User: The target is a reverse transcriptase zinc-binding domain-containing protein from the plant tribe Camelineae, or possibly one domain of it. The binder is a nanobody.

Target sequence: MMKWIGGATGTCVLCDNNIETRDHLFFSCPFVSEIWAVIAKGIFKDKYSTDWSQLLDHVSNANQTQLESYLSRSAFQATVYTIWGERNGRRHGEEPHSTTLLTTWIDKHIRNKISTIRRMGDRRYDEAYQAWLISRT

Starting nanobody: EVQLVESGGGQVETGGSLRLSCQASGSTVELIREAWFRQRPGKEREFVATIFLIGGFTTYGSSVKGRFTISRDNAKSTVYLQMNSLKPEDTAVYYCYAGDFGWESWGQGTQVTVSS

Modelled complex:
């Protein structure tokens, strides 16, 4: 369940240059959009966007194949959770993490998530893993 | 609502160890961030350690890095803080924290006292 709260100071702690709103934080913020582009362009392709509503509509849409839906939802969820965690950490005095490190965390998480599919069937693992690798550049 | 209960605090001599536990109850599946904070006498509450849902990555405050370890047991909905090589400066009330979209929850705190 996602609840927008607007920052107490109003200023986004990730870029320090804009007002924090849901639409800024996901995904137009310059800090966030750098991460999102690396993670998502190869997955979303012509549906790639920094617009929250467009992205939410796409990941919720039944017109995707099972593989496409798995990868797009995984990328979307992992990125949203990572950004929210970094934002909360900064607001509570934690040291900031770089876009590169956070991108690495998301990539590693998704690779690990795909490996749990191996127990359900090797073919599904191979397809998801190859698609993820191809999407990384 | 998520409720957090700390345990494991107490009194220990300099150089000793303690393990704090934080048990979460309620809707606890896939909390984005769980952490420990502390408030030393006369000081503001400060960050100690965090564990993230994504990747299980951990981060530490500079004053505890190398001495404290945060970990999670998902089956027990419990987060731990292993505190080694304790110093008098570690004397504080330690608070468990959980954050998710639109809400955060704090435990009531558990006292750790490190004697000379």
């Amino acid at each position: 369940m996602m609840k927008w709260i607007g920052g107490a100071t109003g200023t986004c702690v990730l870029c320090d240059n804009n007002i924090e709103t849901r639409d800024h934080l996901f995904f137009s913020c310059p800090f966030v959009s750098e991460i999102w582009a690396v993670i998502a362009k190869g997955i979303f392709k012509d549906k790639y966007s920094t617009d929250w509503s467009q992205l939410l509509d796409h990941v919720s849409n039944a017109n995707q194949t099972q593989l496409e839906s798995y990868l797009s939802r995984s990328a979307f969820q992992a990125t949203v959770y990572t950004i929210w965690g970094e934002r909360n950490g900064r607001r509570h005095g934690e040291e900031p993490h770089s876009t590169t490190l956070l991108t690495t965390w998301i990539d590693k998480h998704i690779r690990n998530k795909i490996s749990t599919i191996r127990r359900m069937g090797d073919r599904r693992y191979d397809e998801a893993y190859q698609a993820w690798l191809i999407s990384r550049t | 609502e998520v409720q957090l209960v700390e345990s494991g605090g107490g009194q220990v001599e300099t150089g000793g160890s303690l393990r704090l536990s934080c048990q979460a109850s309620g809707s606890t599946v896939e909390l984005i961030r769980e952490a420990w904070f502390r408030q030393r006498p006369g000081k503001e509450r400060e960050f100690v350690a965090t564990i993230f849902l994504i990747g299980g990555f951990t981060t530490y405050g500079s004053s505890v890095k190398g001495r404290f370890t945060i970990s999670r047991d998902n089956a027990k909905s419990t987060v731990y803080l292993q505190m080694n090589s304790l110093k008098p400066e570690d004397t504080a009330v330690y608070y468990c924290y959980a954050g998710d979209f639109g809400w955060e929850s704090w435990g009531q705190g558990t006292q750790v006292t490190v004697s000379s």

Where is the site?

Advisor: It is mostly helical, spanning target Ala78 to His92 and Trp105 to Asn112, with loop residues such as Met2, Glu94 and His97 alongside. Numbering runs sequentially along each chain, without an antibody scheme. Nothing here is measured: all structures and binding effects are computed. Each trial makes replacements in the template, meaning the best nanobody so far.

User: I claim that Phe101Pro, in CDR3, is predicted to bind better than the starting template. Do you agree?

Advisor: I disagree; it is predicted to bind worse. Phe101 rests against target Met2, Val80, Tyr81 and Trp84. Proline keeps Met2 and Trp84 but loses the others, probably because its small ring cannot span this hydrophobic patch.

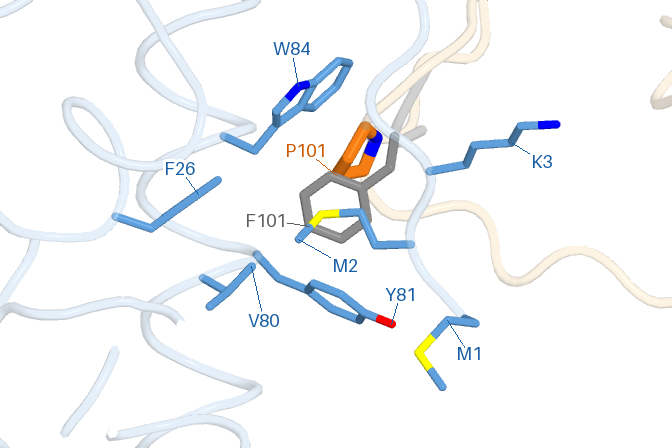
Phe101Pro near target Met2, Val80, Tyr81 and Trp84, with the old side chain gray, the new one orange and target residues blue. Here and below, any dashes link polar atoms that lie close in one sampled model; the text goes by what most predictions agree on, which may be fewer bonds.

User: Does Ile32Val/Arg33Tyr/Asp100Glu reduce predicted affinity?

Advisor: Yes, sharply, and no reliable pose emerges. In the template, Ile32 lies against target Tyr81 and Trp84, Arg33 forms a salt bridge with target Glu94, and Asp100 makes a backbone hydrogen bond with Trp84. Tyrosine cannot supply arginine's charge, but the replacements come together, so none can be singled out.

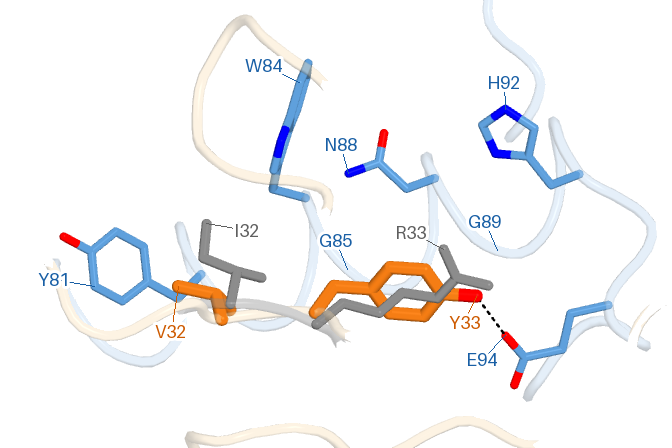
Arg33Tyr and Ile32Val near target Tyr81, Trp84, Gly89 and Glu94.

User: Evaluate Tyr97Glu: is the prediction better, worse or equivalent?

Advisor: Far worse, with no dependable docking. The ring of binder Tyr97 leans on target His92. Glutamate trades that broad surface for a negative charge, which this spot seems to accommodate poorly.

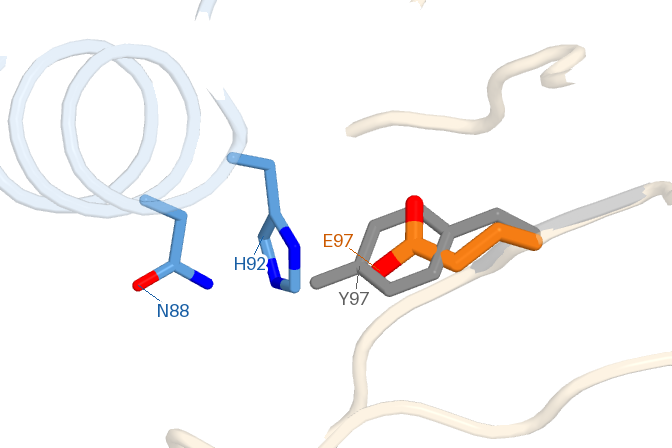
Tyr97Glu laid onto the earlier design's pose, beside target Asn88 and His92.

User: Suppose I say Arg33Asn improves predicted binding. Would you agree?

Advisor: No, it is predicted to bind far worse, and its placement is uncertain. Arg33 in CDR1 passes over target Gly89 and pairs with Glu94. Asparagine is short and neutral, so it probably lacks both the reach and the charge.

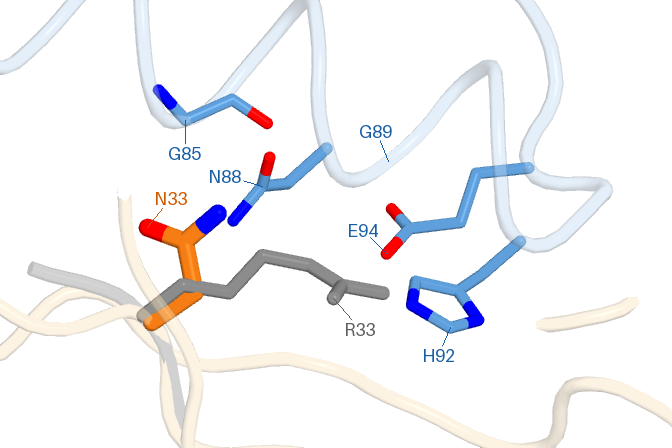
Arg33Asn laid onto the earlier design's pose, near target Gly89 and Glu94.

User: Does Gly55Ala, in CDR2, weaken the modelled binding?

Advisor: No, it strengthens it in the model, and this variant becomes the template. Gly55 only grazes target His109, whereas alanine nestles against it and makes a backbone hydrogen bond. Binder Ile54 also gains target Trp105, although binder Phe52 loses target His97. The methyl group may fill a small gap while steadying the loop.

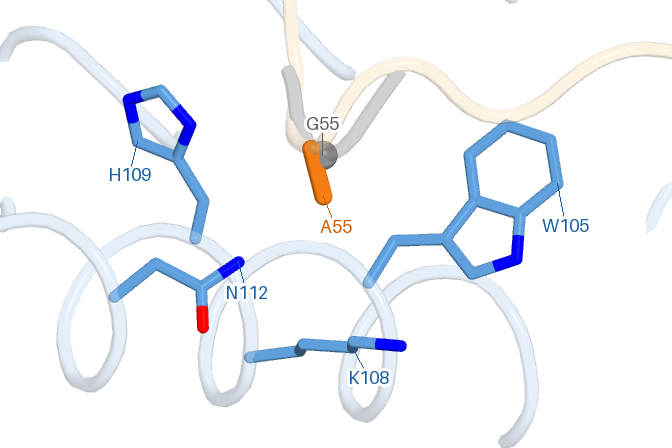
Gly55Ala beside target Trp105, Lys108 and His109.

User: How does Arg33Lys rate in the predictions: better, worse or equivalent?

Advisor: Far worse. In this template, Arg33 hydrogen-bonds to target Asn88, lies along Asn88 and Gly89, and pairs with Glu94. Lysine keeps the salt bridge but exchanges the rest for a hydrogen bond to the backbone of target Gly85. Binder Leu53 also loses target Tyr81, and Ala55 loses target His109. Charge alone seems insufficient; arginine's flat, branched tip may help seat the whole nanobody.

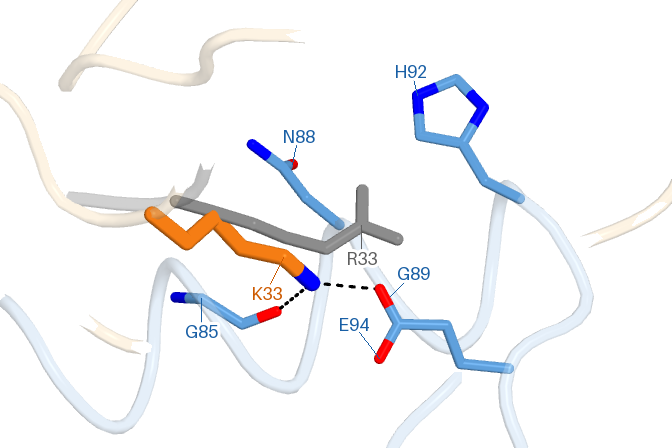
Arg33Lys among target Gly85, Asn88, Gly89 and Glu94.

User: My claim is that Gly99Leu beats the template in predicted binding. Agree or disagree?

Advisor: Disagree; it is predicted to be about equal, so the template stays. Gly99 hardly meets target Trp84, while leucine covers both Trp84 and Asn88. Binder Glu30, Ala55 and Phe101 gain contacts with target Tyr81, Lys108 and Phe26, respectively. However, binder Thr50 loses its hydrogen bond to target Glu94, and Leu53 and Ile54 leave Tyr81. The gains and losses may cancel.

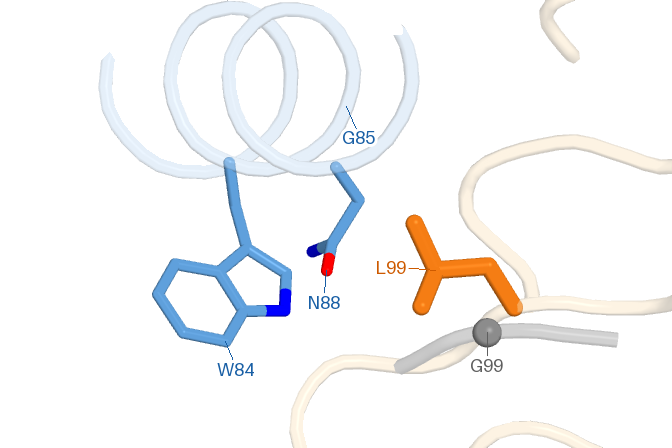
Gly99Leu beside target Trp84, Gly85 and Asn88.

User: Does Gly102Asp lower the expected affinity?

Advisor: Yes, it is expected to fall. Gly102 brushes target Lys3 and Ile5, and aspartate presses against Lys3 without forming a salt bridge. That contact does not explain the decline, though CDR3 may depend on glycine's flexibility here.

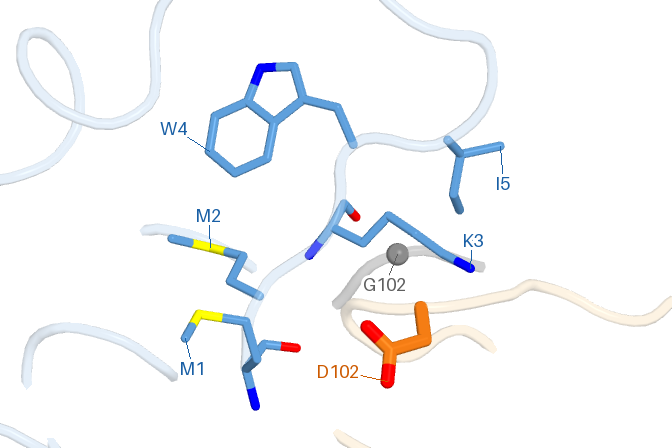
Gly102Asp near target Met2, Lys3 and Ile5.

User: Assess Ile54Leu/Thr59Ile/Asp100Ala: a better, worse or equivalent predicted binder?

Advisor: Far worse, with no trustworthy pose. Ile54 fits among target Ala78, Tyr81, Thr82, Trp105 and His109, Thr59 hydrogen-bonds to target Glu94, and Asp100 now only skims target Trp84. Leucine branches differently and isoleucine lacks threonine's hydroxyl. Either could matter, but the effects are not separated.

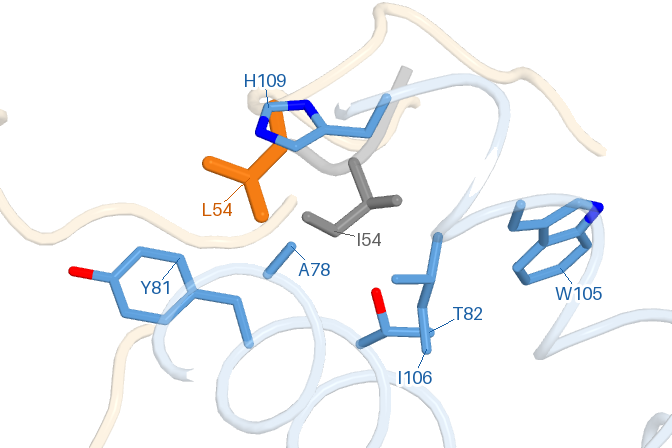
Ile54Leu among target Ala78, Tyr81, Thr82, Trp105 and His109.

User: Ala55Val should bind better than the template in the model. Do you agree?

Advisor: I disagree; it is modelled as far worse, with no clear placement. Ala55 sits directly against target His109. Since alanine improves on glycine, the likely reading is that a methyl group fits, while branched valine crowds the helix or strains the loop.

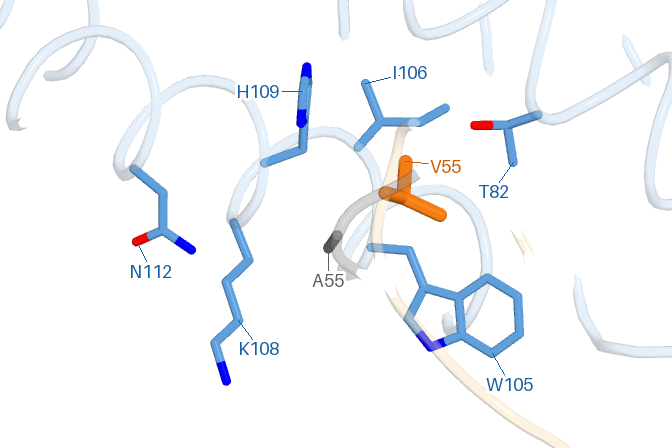
Ala55Val near target Trp105, Lys108, His109 and Asn112.

User: Is predicted affinity reduced by Ile32Leu/Ala55Pro/Tyr97Phe?

Advisor: Yes, greatly, and the docking becomes unreliable. Leucine reshapes the side chain facing target Tyr81 and Trp84. Proline constrains the backbone that hydrogen-bonds to target His109. Phenylalanine retains a ring for target His92 but lacks the hydroxyl of Tyr97, which in this template hydrogen-bonds to target Asn88. Any of these could contribute.

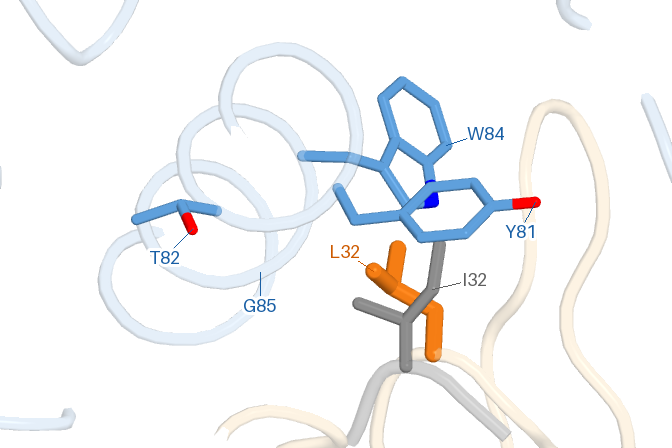
Ile32Leu beside target Tyr81 and Trp84.

User: What is the computed verdict on Arg33Asp/Thr50Arg/Gly102Asn: better, worse or equivalent?

Advisor: Far worse, without a credible pose. Arg33 and Thr50 both engage target Glu94, while Gly102 lies at the edge of target Lys3 and Ile5. Aspartate at 33 would be expected to repel Glu94, and a new arginine at 50 does not rescue the design. This fits the earlier results at 33 without isolating the cause.

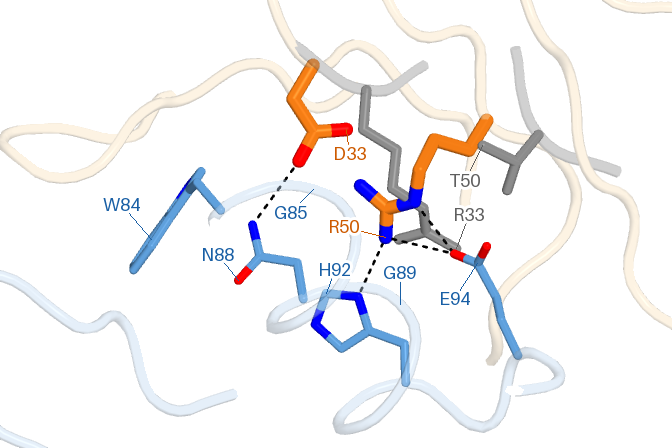
Arg33Asp and Thr50Arg near target Asn88, Gly89, His92 and Glu94.

User: I propose that Ala55Gly/Phe57Pro/Trp103Ser is a better predicted binder. Agree?

Advisor: No, the prediction is far worse, and no settled pose appears. Glycine removes the methyl group at target His109, proline removes the aromatic ring against target Trp105 and Lys108, and binder Trp103 has no consistent target contact to lose. The starting design docks with Gly55, so that reversal alone is unlikely to explain the result.

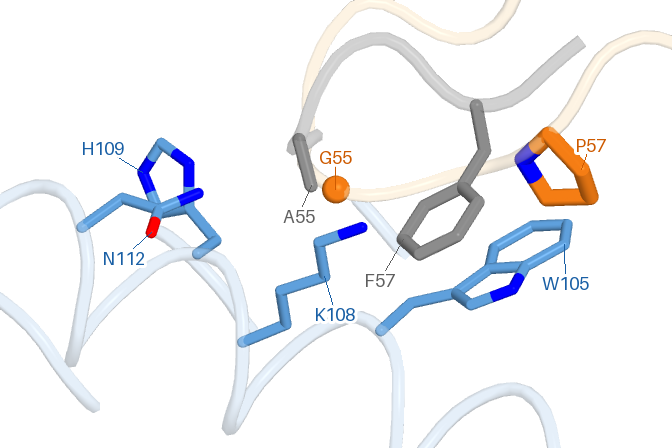
Ala55Gly and Phe57Pro near target Trp105, Lys108 and His109.

User: Does Phe52Tyr/Tyr97Asp/Gly102Val cost any predicted affinity?

Advisor: Yes, a great deal is lost in the prediction, along with any reliable placement. Tyrosine adds a hydroxyl where Phe52 meets target Gly85 and Trp105, aspartate removes the ring against target His92, and valine adds bulk near target Lys3. Tyr97Asp resembles the unfavorable Tyr97Glu, which makes it a suspect, but the others are not cleared.

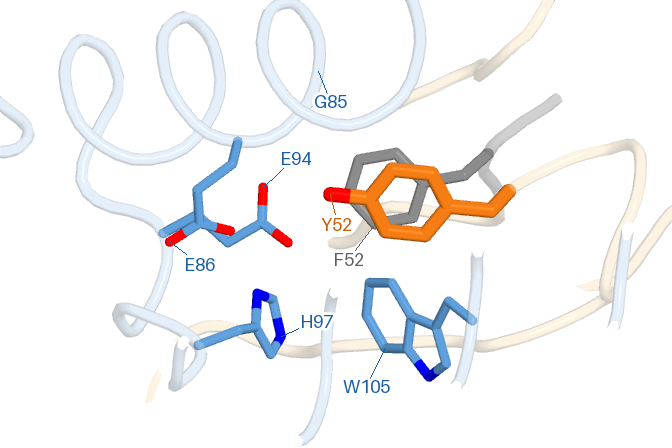
Phe52Tyr near target Gly85, Glu86 and Trp105.

User: Evaluate Ile32Phe/Leu53Tyr/Glu104Ser: is it modelled as better, worse or equivalent?

Advisor: Far worse, and the model cannot place it with confidence. Ile32 and Leu53 both touch target Tyr81, so aromatic rings there may crowd the surface. Serine is probably too short to keep the hydrogen bond from Glu104 to target His92. Their separate effects are unknown.

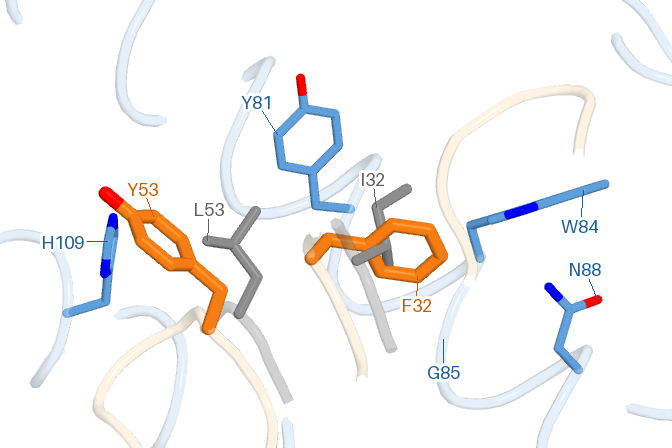
Ile32Phe and Leu53Tyr near target Tyr81 and Trp84.

User: I claim Glu104His improves on the template's predicted binding. Agree or disagree?

Advisor: Disagree; it is predicted to bind far worse, with no convincing pose. Glu104 hydrogen-bonds to target His92. Histidine can form hydrogen bonds too, but it apparently cannot substitute for the reach and negative charge of the carboxylate.

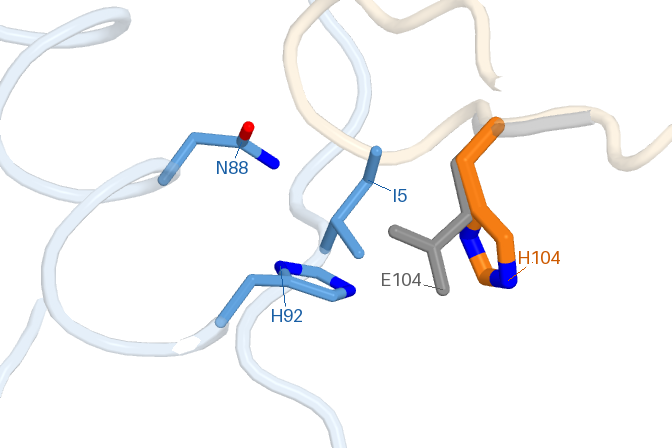
Glu104His laid onto the earlier design's pose, near target Ile5, Asn88 and His92.

User: Does Glu30Gly/Phe52Trp/Gly99Leu reduce the computed affinity?

Advisor: No, it raises the computed affinity, and this variant becomes the template. Tryptophan keeps the contacts of Phe52 with target Gly85 and Trp105 and extends to Thr82 and Glu86. Leu99 covers target Trp84 and Asn88. Glu30 has no stable target contact, and glycine there just grazes Tyr81.

As with Gly99Leu alone, binder Phe101 gains target Phe26, Thr50 loses its bond to Glu94, and Leu53 and Ile54 leave Tyr81. Because that replacement is about neutral by itself, the gain presumably needs at least one of the others. The broader ring at 52 is a plausible source, but it is never tested alone.

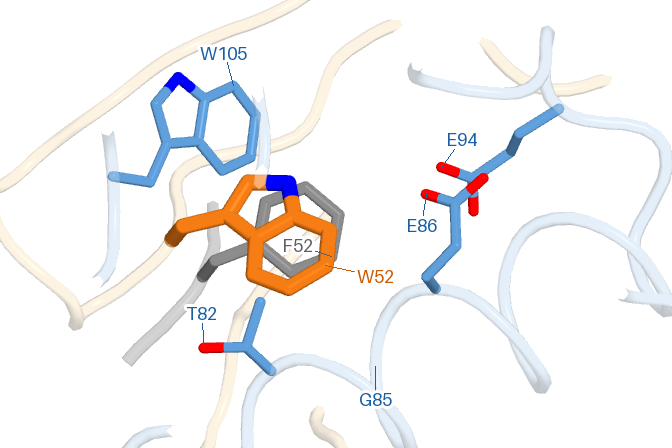
Phe52Trp among target Thr82, Gly85, Glu86 and Trp105.

User: Judge Gly30Lys/Phe57Trp/Leu99Met: better, worse or equivalent in the predictions?

Advisor: Worse, so the template stays. Lys30 gains packing and a hydrogen bond with target Tyr81, and Trp57 meets target Trp105 and Lys108 just as phenylalanine does. Met99 keeps target Asn88 but trades Trp84 for Gly85. Losing that aromatic neighbor may outweigh the new bond, though no replacement is isolated.

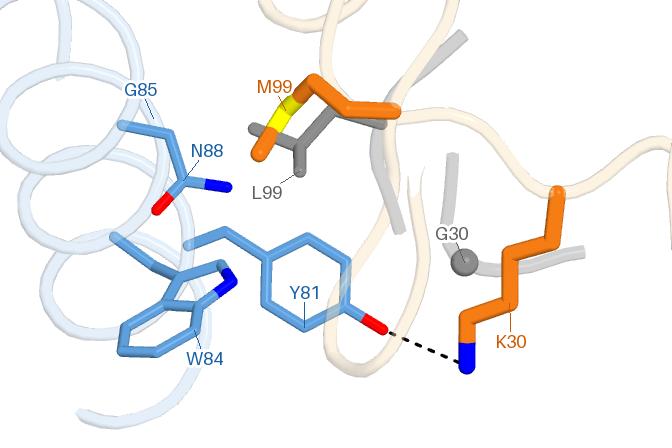
Leu99Met and Gly30Lys near target Tyr81, Trp84, Gly85 and Asn88.

User: Which design is best overall?

Advisor: The one carrying Glu30Gly/Phe52Trp/Gly55Ala/Gly99Leu. It is predicted to bind far better than the start, with a confidently modelled interface.

Its sequence: EVQLVESGGGQVETGGSLRLSCQASGSTVGLIREAWFRQRPGKEREFVATIWLIAGFTTYGSSVKGRFTISRDNAKSTVYLQMNSLKPEDTAVYYCYALDFGWESWGQGTQVTVSS

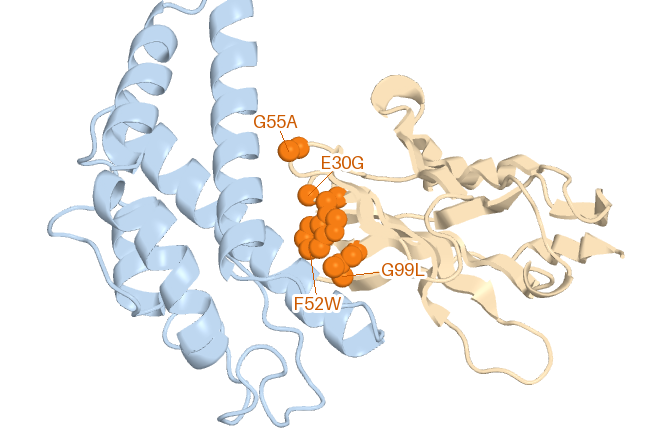
The final complex, with the target pale blue, the binder pale orange and side chains that differ from the start as orange spheres.

User: What does this target want from a binder?

Advisor: The predictions favor hydrophobic coverage of its helices, with specific polar partners alongside. Around target Trp84, that means binder Ile32, Leu99 and a large ring at 101, which also reaches target Met2, Phe26 and Val80. Around target Trp105 and His109, the best design uses Trp52, Ile54, Phe57 and a small alanine at 55.

Target Glu94 is best served by arginine at binder position 33, with framework Phe47 nearby. Target His92 favors Tyr97 and a hydrogen bond from Glu104, with framework Phe37 adding cover. Support is strongest at 33, 55, 97, 101 and 104, where single replacements shift the outcome.

The predictions argue against lysine or asparagine at 33, valine at 55, glutamate at 97, proline at 101, aspartate at 102 and histidine at 104. On this surface, keeping a charge or adding a contact is not enough; they favor side chains that fit without displacing the contacts around them.